Q: The target is a bacterial GIY-YIG domain-containing protein.

Target sequence: MGYVYILSNEYRNVLYIGVTNNLQRRYQEHLSGAVDGFTKKYHVHCLLYYEQYNHIEEAIEREKQLKRWSRSKKEWLIKQINPEMVDLAEEWK

Starting minibinder: MTEEEKRKIKDAIAFMQLQQIDKLALVRDQAQINKNDPKAKRIIAEYSGKYQELQTKVEALEKIIKENQ

Backbone model:
Amino acid sequence: MGYVYILSNEYRNVLYIGVTNNLQRRYQEHLSGAVDGFTKKYHVHCLLYYEQYNHIEEAIEREKQLKRWSRSKKEWLIKQINPEMVDLAEEWK
Amino acid sequence: MTEEEKRKIKDAIAFMQLQQIDKLALVRDQAQINKNDPKAKRIIAEYSGKYQELQTKVEALEKIIKENQ
Repeated sequence: MGYVYILSNEYRNVLYIGVTNNLQRRYQEHLSGAVDGFTKKYHVHCLLYYEQYNHIEEAIEREKQLKRWSRSKKEWLIKQINPEMVDLAEEWK
Repeated sequence: MTEEEKRKIKDAIAFMQLQQIDKLALVRDQAQINKNDPKAKRIIAEYSGKYQELQTKVEALEKIIKENQ
């Protein structure tokens, strides 16, 4: 199981793309700042978008593709499922 | 060096270190699954390399700040 995800800050001017085997655990690590103090310091913890794959290699390939996209194309993708750019993991808190 | 230029460099360092932490998290996950699996070994090697590339850049930027305080 693999996930590619996009995090942002409260101003939505940062788009951070990551890959993980366990999305909820990784989100909690970003949120708490206990493992990732820079996420807490820069407030990059709002989950704007994610995709799930059966294999981590697929998520890695998608991460590479998304990182090549312009910011506007990444925003277009996010808005297809999250037009208000709200934290999709709010209920996970 | 201006304070704005210094701040931009510090922000770049912080963003690279965030990427480094994420690379290590994936390496950890692959090592826990099966570090002897050829696919896991390849991912571990690739992401460990990406971590080191970022570390080299971080160190270069830290040196610039130190030398231009």

A: All structures and binding outcomes here are model predictions, not measurements.

Q: Is F15Y/Q19E/K23D/S48T likely to strengthen binding?

A: No, it probably weakens it greatly. In the starting binder, Phe15 rests on target Tyr16, Gln19 grazes that ring, Lys23 lies near the like-charged target Lys67, and Ser48 has no steady contact. The mutant cannot be placed reliably, so contacts don't explain the loss.

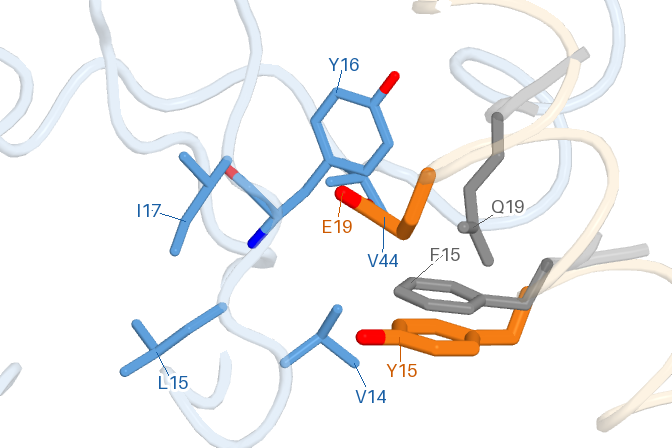
F15Y/Q19E overlaid on the earlier pose near target Val14 and Tyr16, with old side chains gray, new ones orange and target residues blue. The close-ups each come from a single predicted structure, whose polar contacts are dashed; the description keeps to bonds found in a majority of the models.

Q: Is L18I/R28N/K39I/R42E expected to increase affinity?

A: No, a decrease is expected. The incumbent's Leu18 packs against target Tyr16, its Arg28 pairs with target Glu29, and its Lys39 leans on target Glu57, while its Arg42 has no lasting partner. With no dependable pose for the mutant, no single replacement can be blamed.

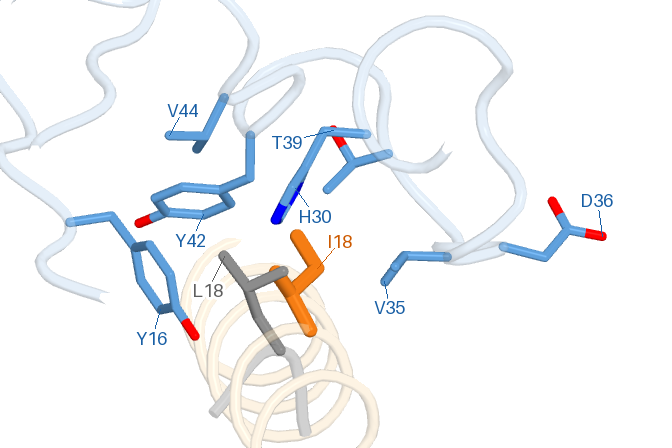
L18I near target Tyr16, Tyr42 and Val44.

Q: Would dropping F15H/L18E/L26F/K39Q from the panel mean missing a better binder?

A: No, predicted binding falls sharply. The incumbent's Phe15 and Leu18 cover target Tyr16, its Leu26 nestles against target Val19, Ile56 and Ile60, and its Lys39 meets target Glu57. The new pose is uncertain, but adding polarity and bulk at hydrophobic contacts plausibly hurts.

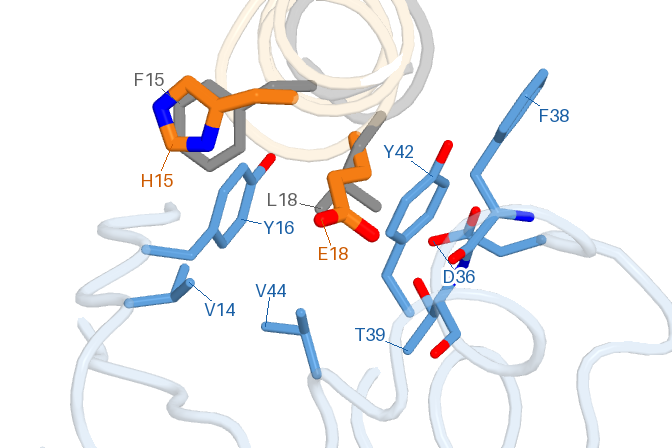
F15H/L18E overlaid on the earlier pose near target Tyr16 and Phe38.

Q: Is I21V better, worse or the same as the incumbent?

A: About the same in predicted binding. Binder Ile21, in the first helix, lies against target Asp36, whereas the shorter valine meets target Val35, apparently an even trade.

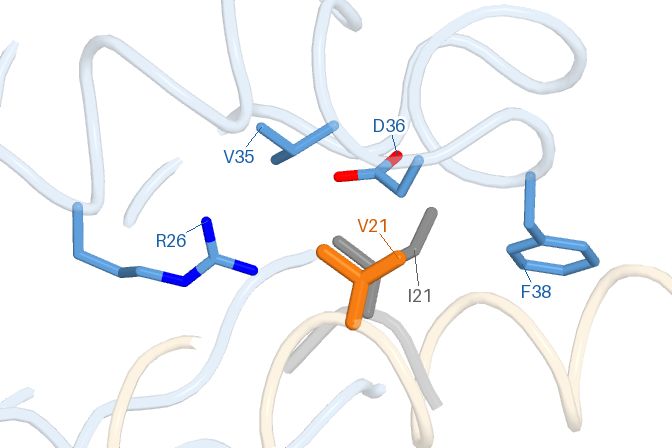
I21V beside target Val35 and Asp36.

Q: Is Q19M likely to strengthen binding?

A: No, it is probably neutral. Binder Gln19 only brushes target Tyr16, while methionine settles against it, and binder Lys23 gains a salt bridge to target Glu63. These extra contacts bring no clear benefit.

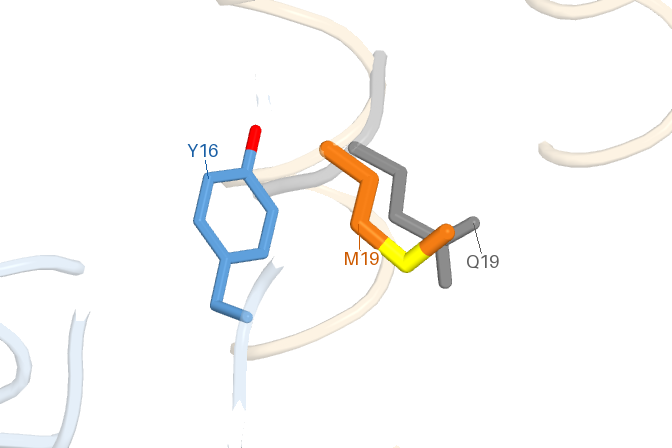
Q19M beside target Tyr16.

Q: Is L18P expected to raise affinity?

A: No, a drop is expected. The binder gives up the leucine touching target Tyr16, and no trustworthy pose emerges. Proline lacks the backbone hydrogen-bond donor a helix needs, so it may distort the first helix.

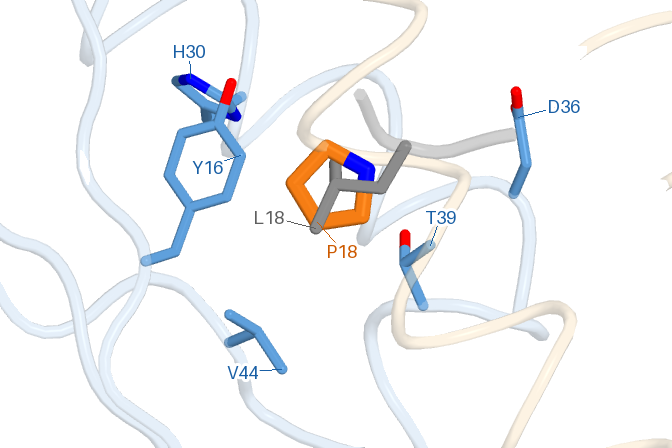
L18P near target Tyr16 and Val44.

Q: If I skip L18M, do I miss a better binder?

A: No, it is predicted to bind about equally. Binder Met18 keeps leucine's contact with target Tyr16 and also reaches target Val44. A flexible hydrophobic side chain seems an adequate substitute, and the starting design remains the incumbent.

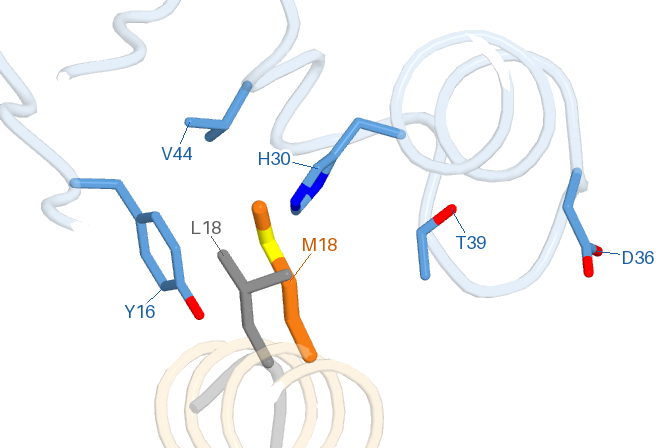
L18M with target Tyr16 and Val44.

Q: How does F15Y/Q32E compare with the incumbent?

A: Its predicted binding is far better, and it becomes the incumbent. Binder Tyr15 rests on target Tyr16 as phenylalanine does. Binder Gln32 has no steady partner, but Glu32 forms a salt bridge with target Arg25. Binder Asp29 also gains hydrogen bonds to target Thr20 and the backbone of target Asn21. The charge pairing may help, though neither replacement appears alone.

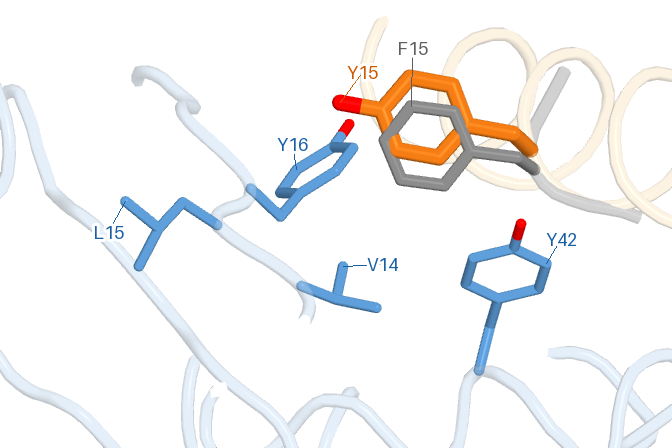
F15Y near target Tyr16 and Tyr42.

Q: Is Q30T likely to strengthen binding?

A: No, it probably weakens it. Binder Thr30 hydrogen-bonds to target Asn21 just as glutamine does, but binder Asp29 loses its bond to that residue's backbone. The shorter, branched side chain may disturb its neighbor's fit.

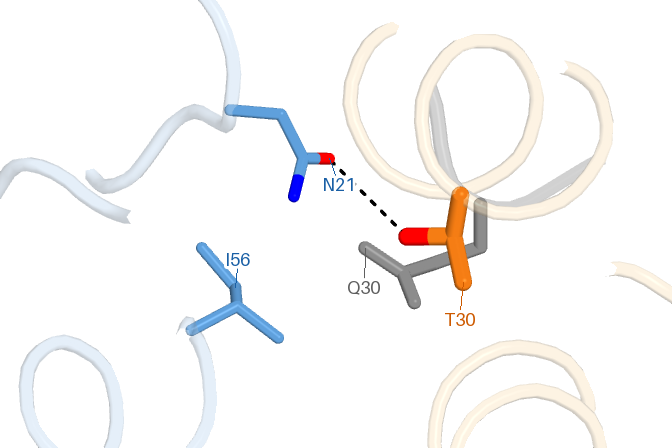
Q30T beside target Asn21 and Ile56.

Q: Should I expect higher affinity from L18I/D22L/L26I/E32Q?

A: No, little change is expected. Binder Leu22 keeps aspartate's packing against target Tyr16 but forfeits hydrogen bonds to target Tyr5, Tyr16 and His30 and a salt bridge to target Arg26. Binder Ile26 retains only target Val19, and binder Gln32 merely skims target Arg25. However, the pose shifts: binder Ile18 and Gln17 reach target Tyr42, and binder Gln19 bonds to target Lys67. Gains may offset losses.

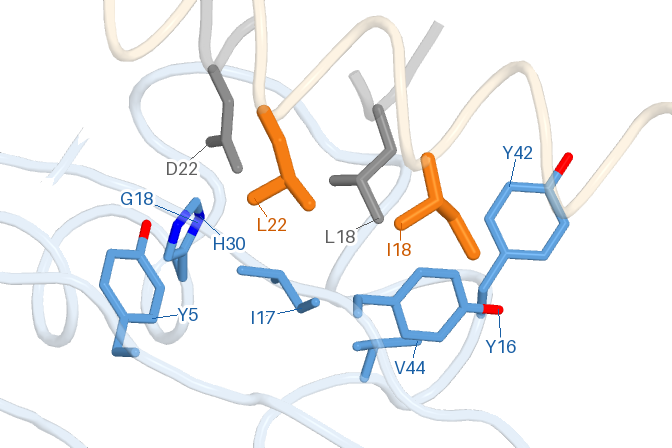
L18I/D22L near target Tyr5, Tyr16 and Tyr42.

Q: Would leaving out R7Q/Q17K/R28N/A45K cost me a better binder?

A: No, modelled binding is about the same. Of these positions, only binder Arg28 steadily engages the target. Asparagine removes both its attraction to target Glu29 and its repulsion from target Arg25, which perhaps cancel. Binder Asp29 also loses hydrogen bonds, without evident cost here.

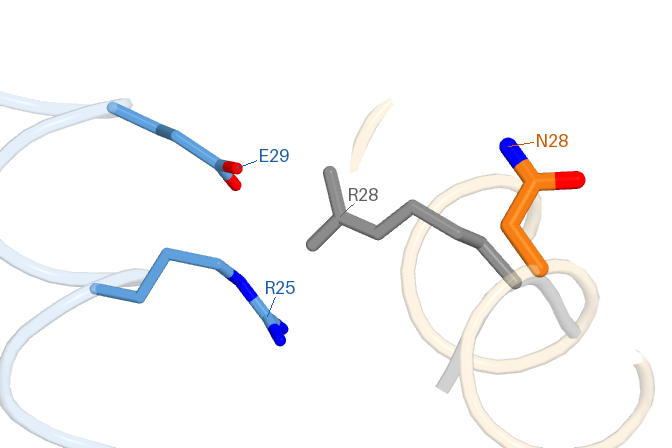
R28N with target Arg25 and Glu29.

Q: Is Y15L/I21D/K23Y/A25G better, worse or the same?

A: Worse, by prediction. Binder Leu15 touches target Val14 instead of Tyr16, and binder Asp21 loses isoleucine's packing against target Val35. Binder Tyr23 hardly reaches target Lys67, and binder Gly25 lacks alanine's contact with target Arg26. Reduced hydrophobic packing could be responsible, but the effects are entangled.

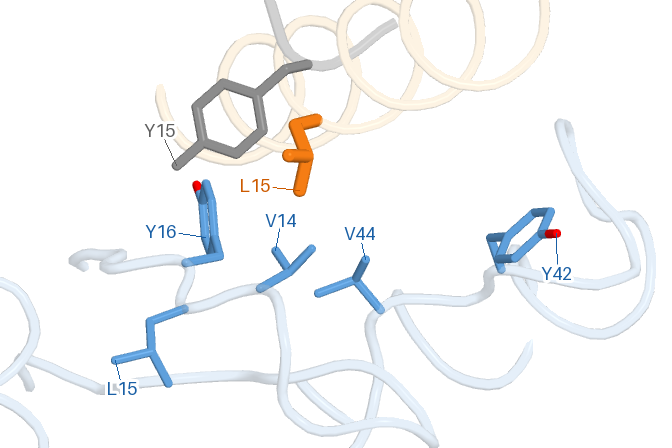
Y15L near target Val14 and Tyr16.

Q: Is A25G alone likely to strengthen binding?

A: Yes, likely, and it is carried forward. Where binder Ala25 presses on target Arg26, glycine hydrogen-bonds to it through the backbone. Binder Asp29 gains a salt bridge to that arginine, and binder Leu18 and Ile21 reach target Val44 and His30, respectively, although binder Tyr47 loses its bond to target Glu63. Removing the methyl may let the helix sit closer, a benefit the previous mutant's other replacements could mask.

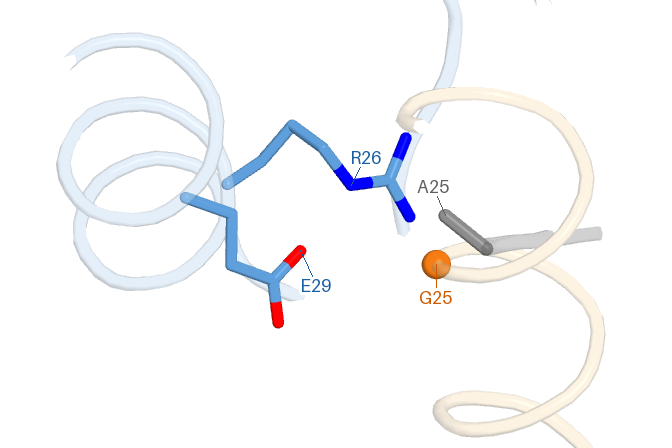
A25G beside target Arg26 and Glu29.

Q: Is K63Q expected to increase affinity?

A: No change is expected. Binder position 63, in the second helix, makes no steady target contact with either side chain. Binder Lys39 stops packing against target Glu57, apparently harmlessly.

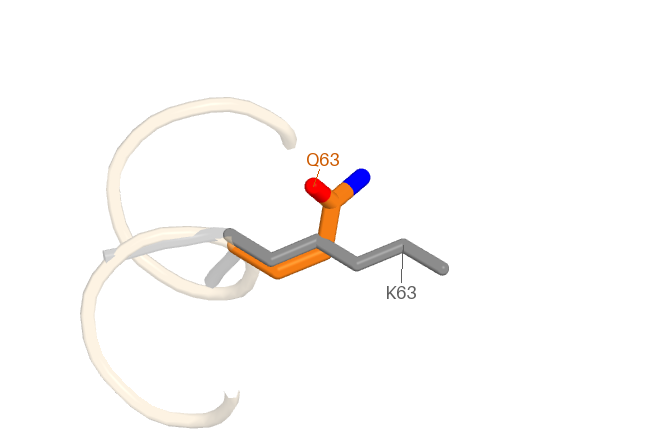
K63Q, with no target residue close enough to draw.

Q: Would dropping L26P/Q30H mean missing a better binder?

A: No, predicted binding declines steeply. The incumbent's Leu26 contacts target Ile56, and its Gln30 bonds to target Asn21. The mutant has no reliable placement; proline may disrupt the helix carrying both contacts, though histidine could contribute.

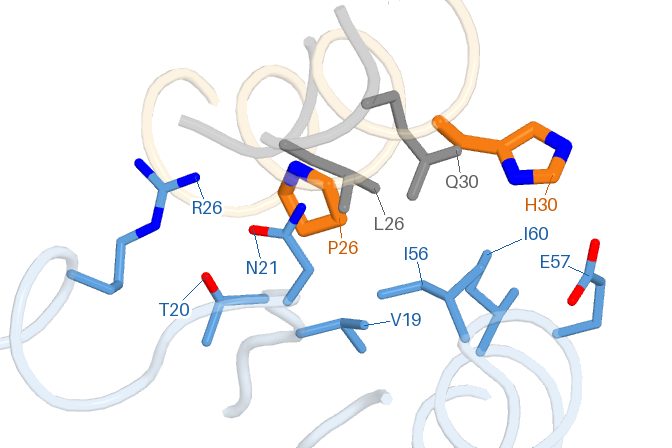
L26P/Q30H near target Asn21 and Ile56.

Q: How does R7E/D22V/K35P/A40S compare with the incumbent?

A: It is predicted to bind better and takes over. Binder Asp22 bonds to target Tyr5, Tyr16, Val19 and Arg26, but sits near the like-charged target Glu63. Valine instead packs against target Tyr16, Gly18 and Val19, perhaps avoiding both that repulsion and the cost of burying a charge. Binder position 7 now grazes target Thr39, while binder positions 35, in the loop, and 40 still lack steady contacts. Valine's share of the gain is not isolated.

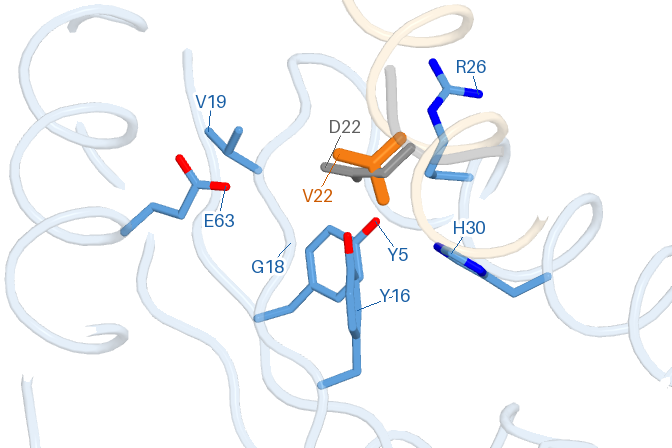
D22V among target Tyr16, Gly18, Val19 and Glu63.

Q: Is G25N/Q30F likely to strengthen binding?

A: No, it probably weakens it severely. The incumbent's Gly25 and Gln30 hydrogen-bond to target Arg26 and Asn21, respectively. Asparagine may crowd the first site, and phenylalanine's ring cannot replace the second bond, but without a credible pose this remains inference.

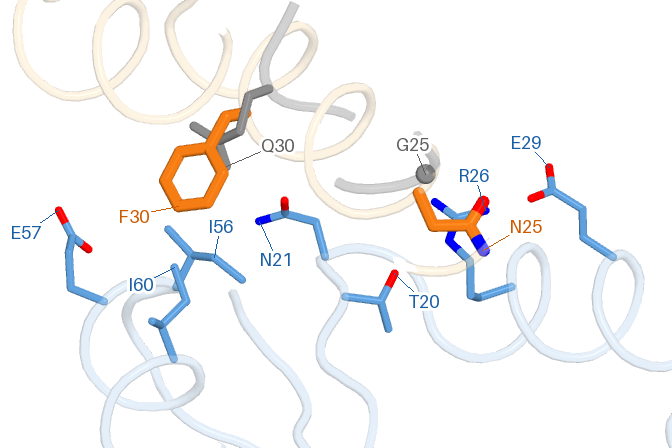
G25N/Q30F overlaid on the earlier pose near target Asn21 and Arg26.

Q: Which design is best overall?

A: The one carrying R7E/F15Y/D22V/A25G/Q32E/K35P/A40S, which is predicted to bind far better than the start and has a confidently modelled interface.

Its sequence: MTEEEKEKIKDAIAYMQLQQIVKLGLVRDQAEINPNDPKSKRIIAEYSGKYQELQTKVEALEKIIKENQ

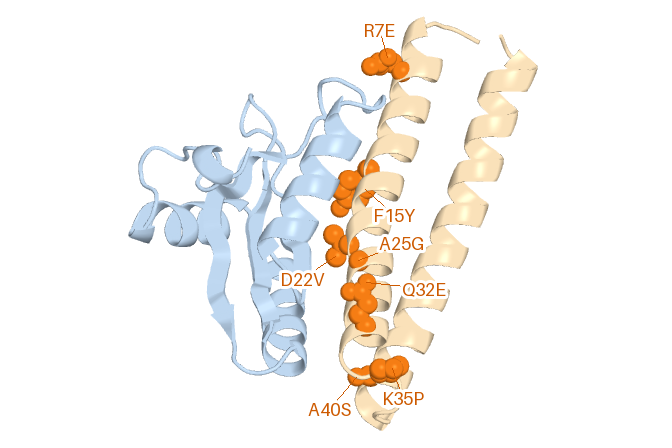
The final complex, with the target pale blue, the binder pale orange and side chains that differ from the start as orange spheres.

Q: What does this target want from a binder?

A: The predictions favor a first helix with a hydrophobic stretch followed by a polar one. In the former, the binder's aromatic Tyr15 and aliphatic Leu18 and Val22 gather around target Tyr16, while its Ala14 and Ile21 meet target Phe38. Methionine at binder position 18 and valine at 21 are tolerated.

Further along, they favor the binder's tiny Gly25 beside target Arg26, its hydrophobic Leu26 against target Ile56, and its Gln30 hydrogen-bonding to target Asn21. The binder's acidic Asp29 and Glu32 complement the basic patch of target Arg25 and Arg26.

They disfavor proline within this helix and threonine at binder position 30. Less certainly, because the evidence comes from combined replacements, they also disfavor acids at binder positions 18 and 21, asparagine at 25, and aromatic rings at 26 or 30.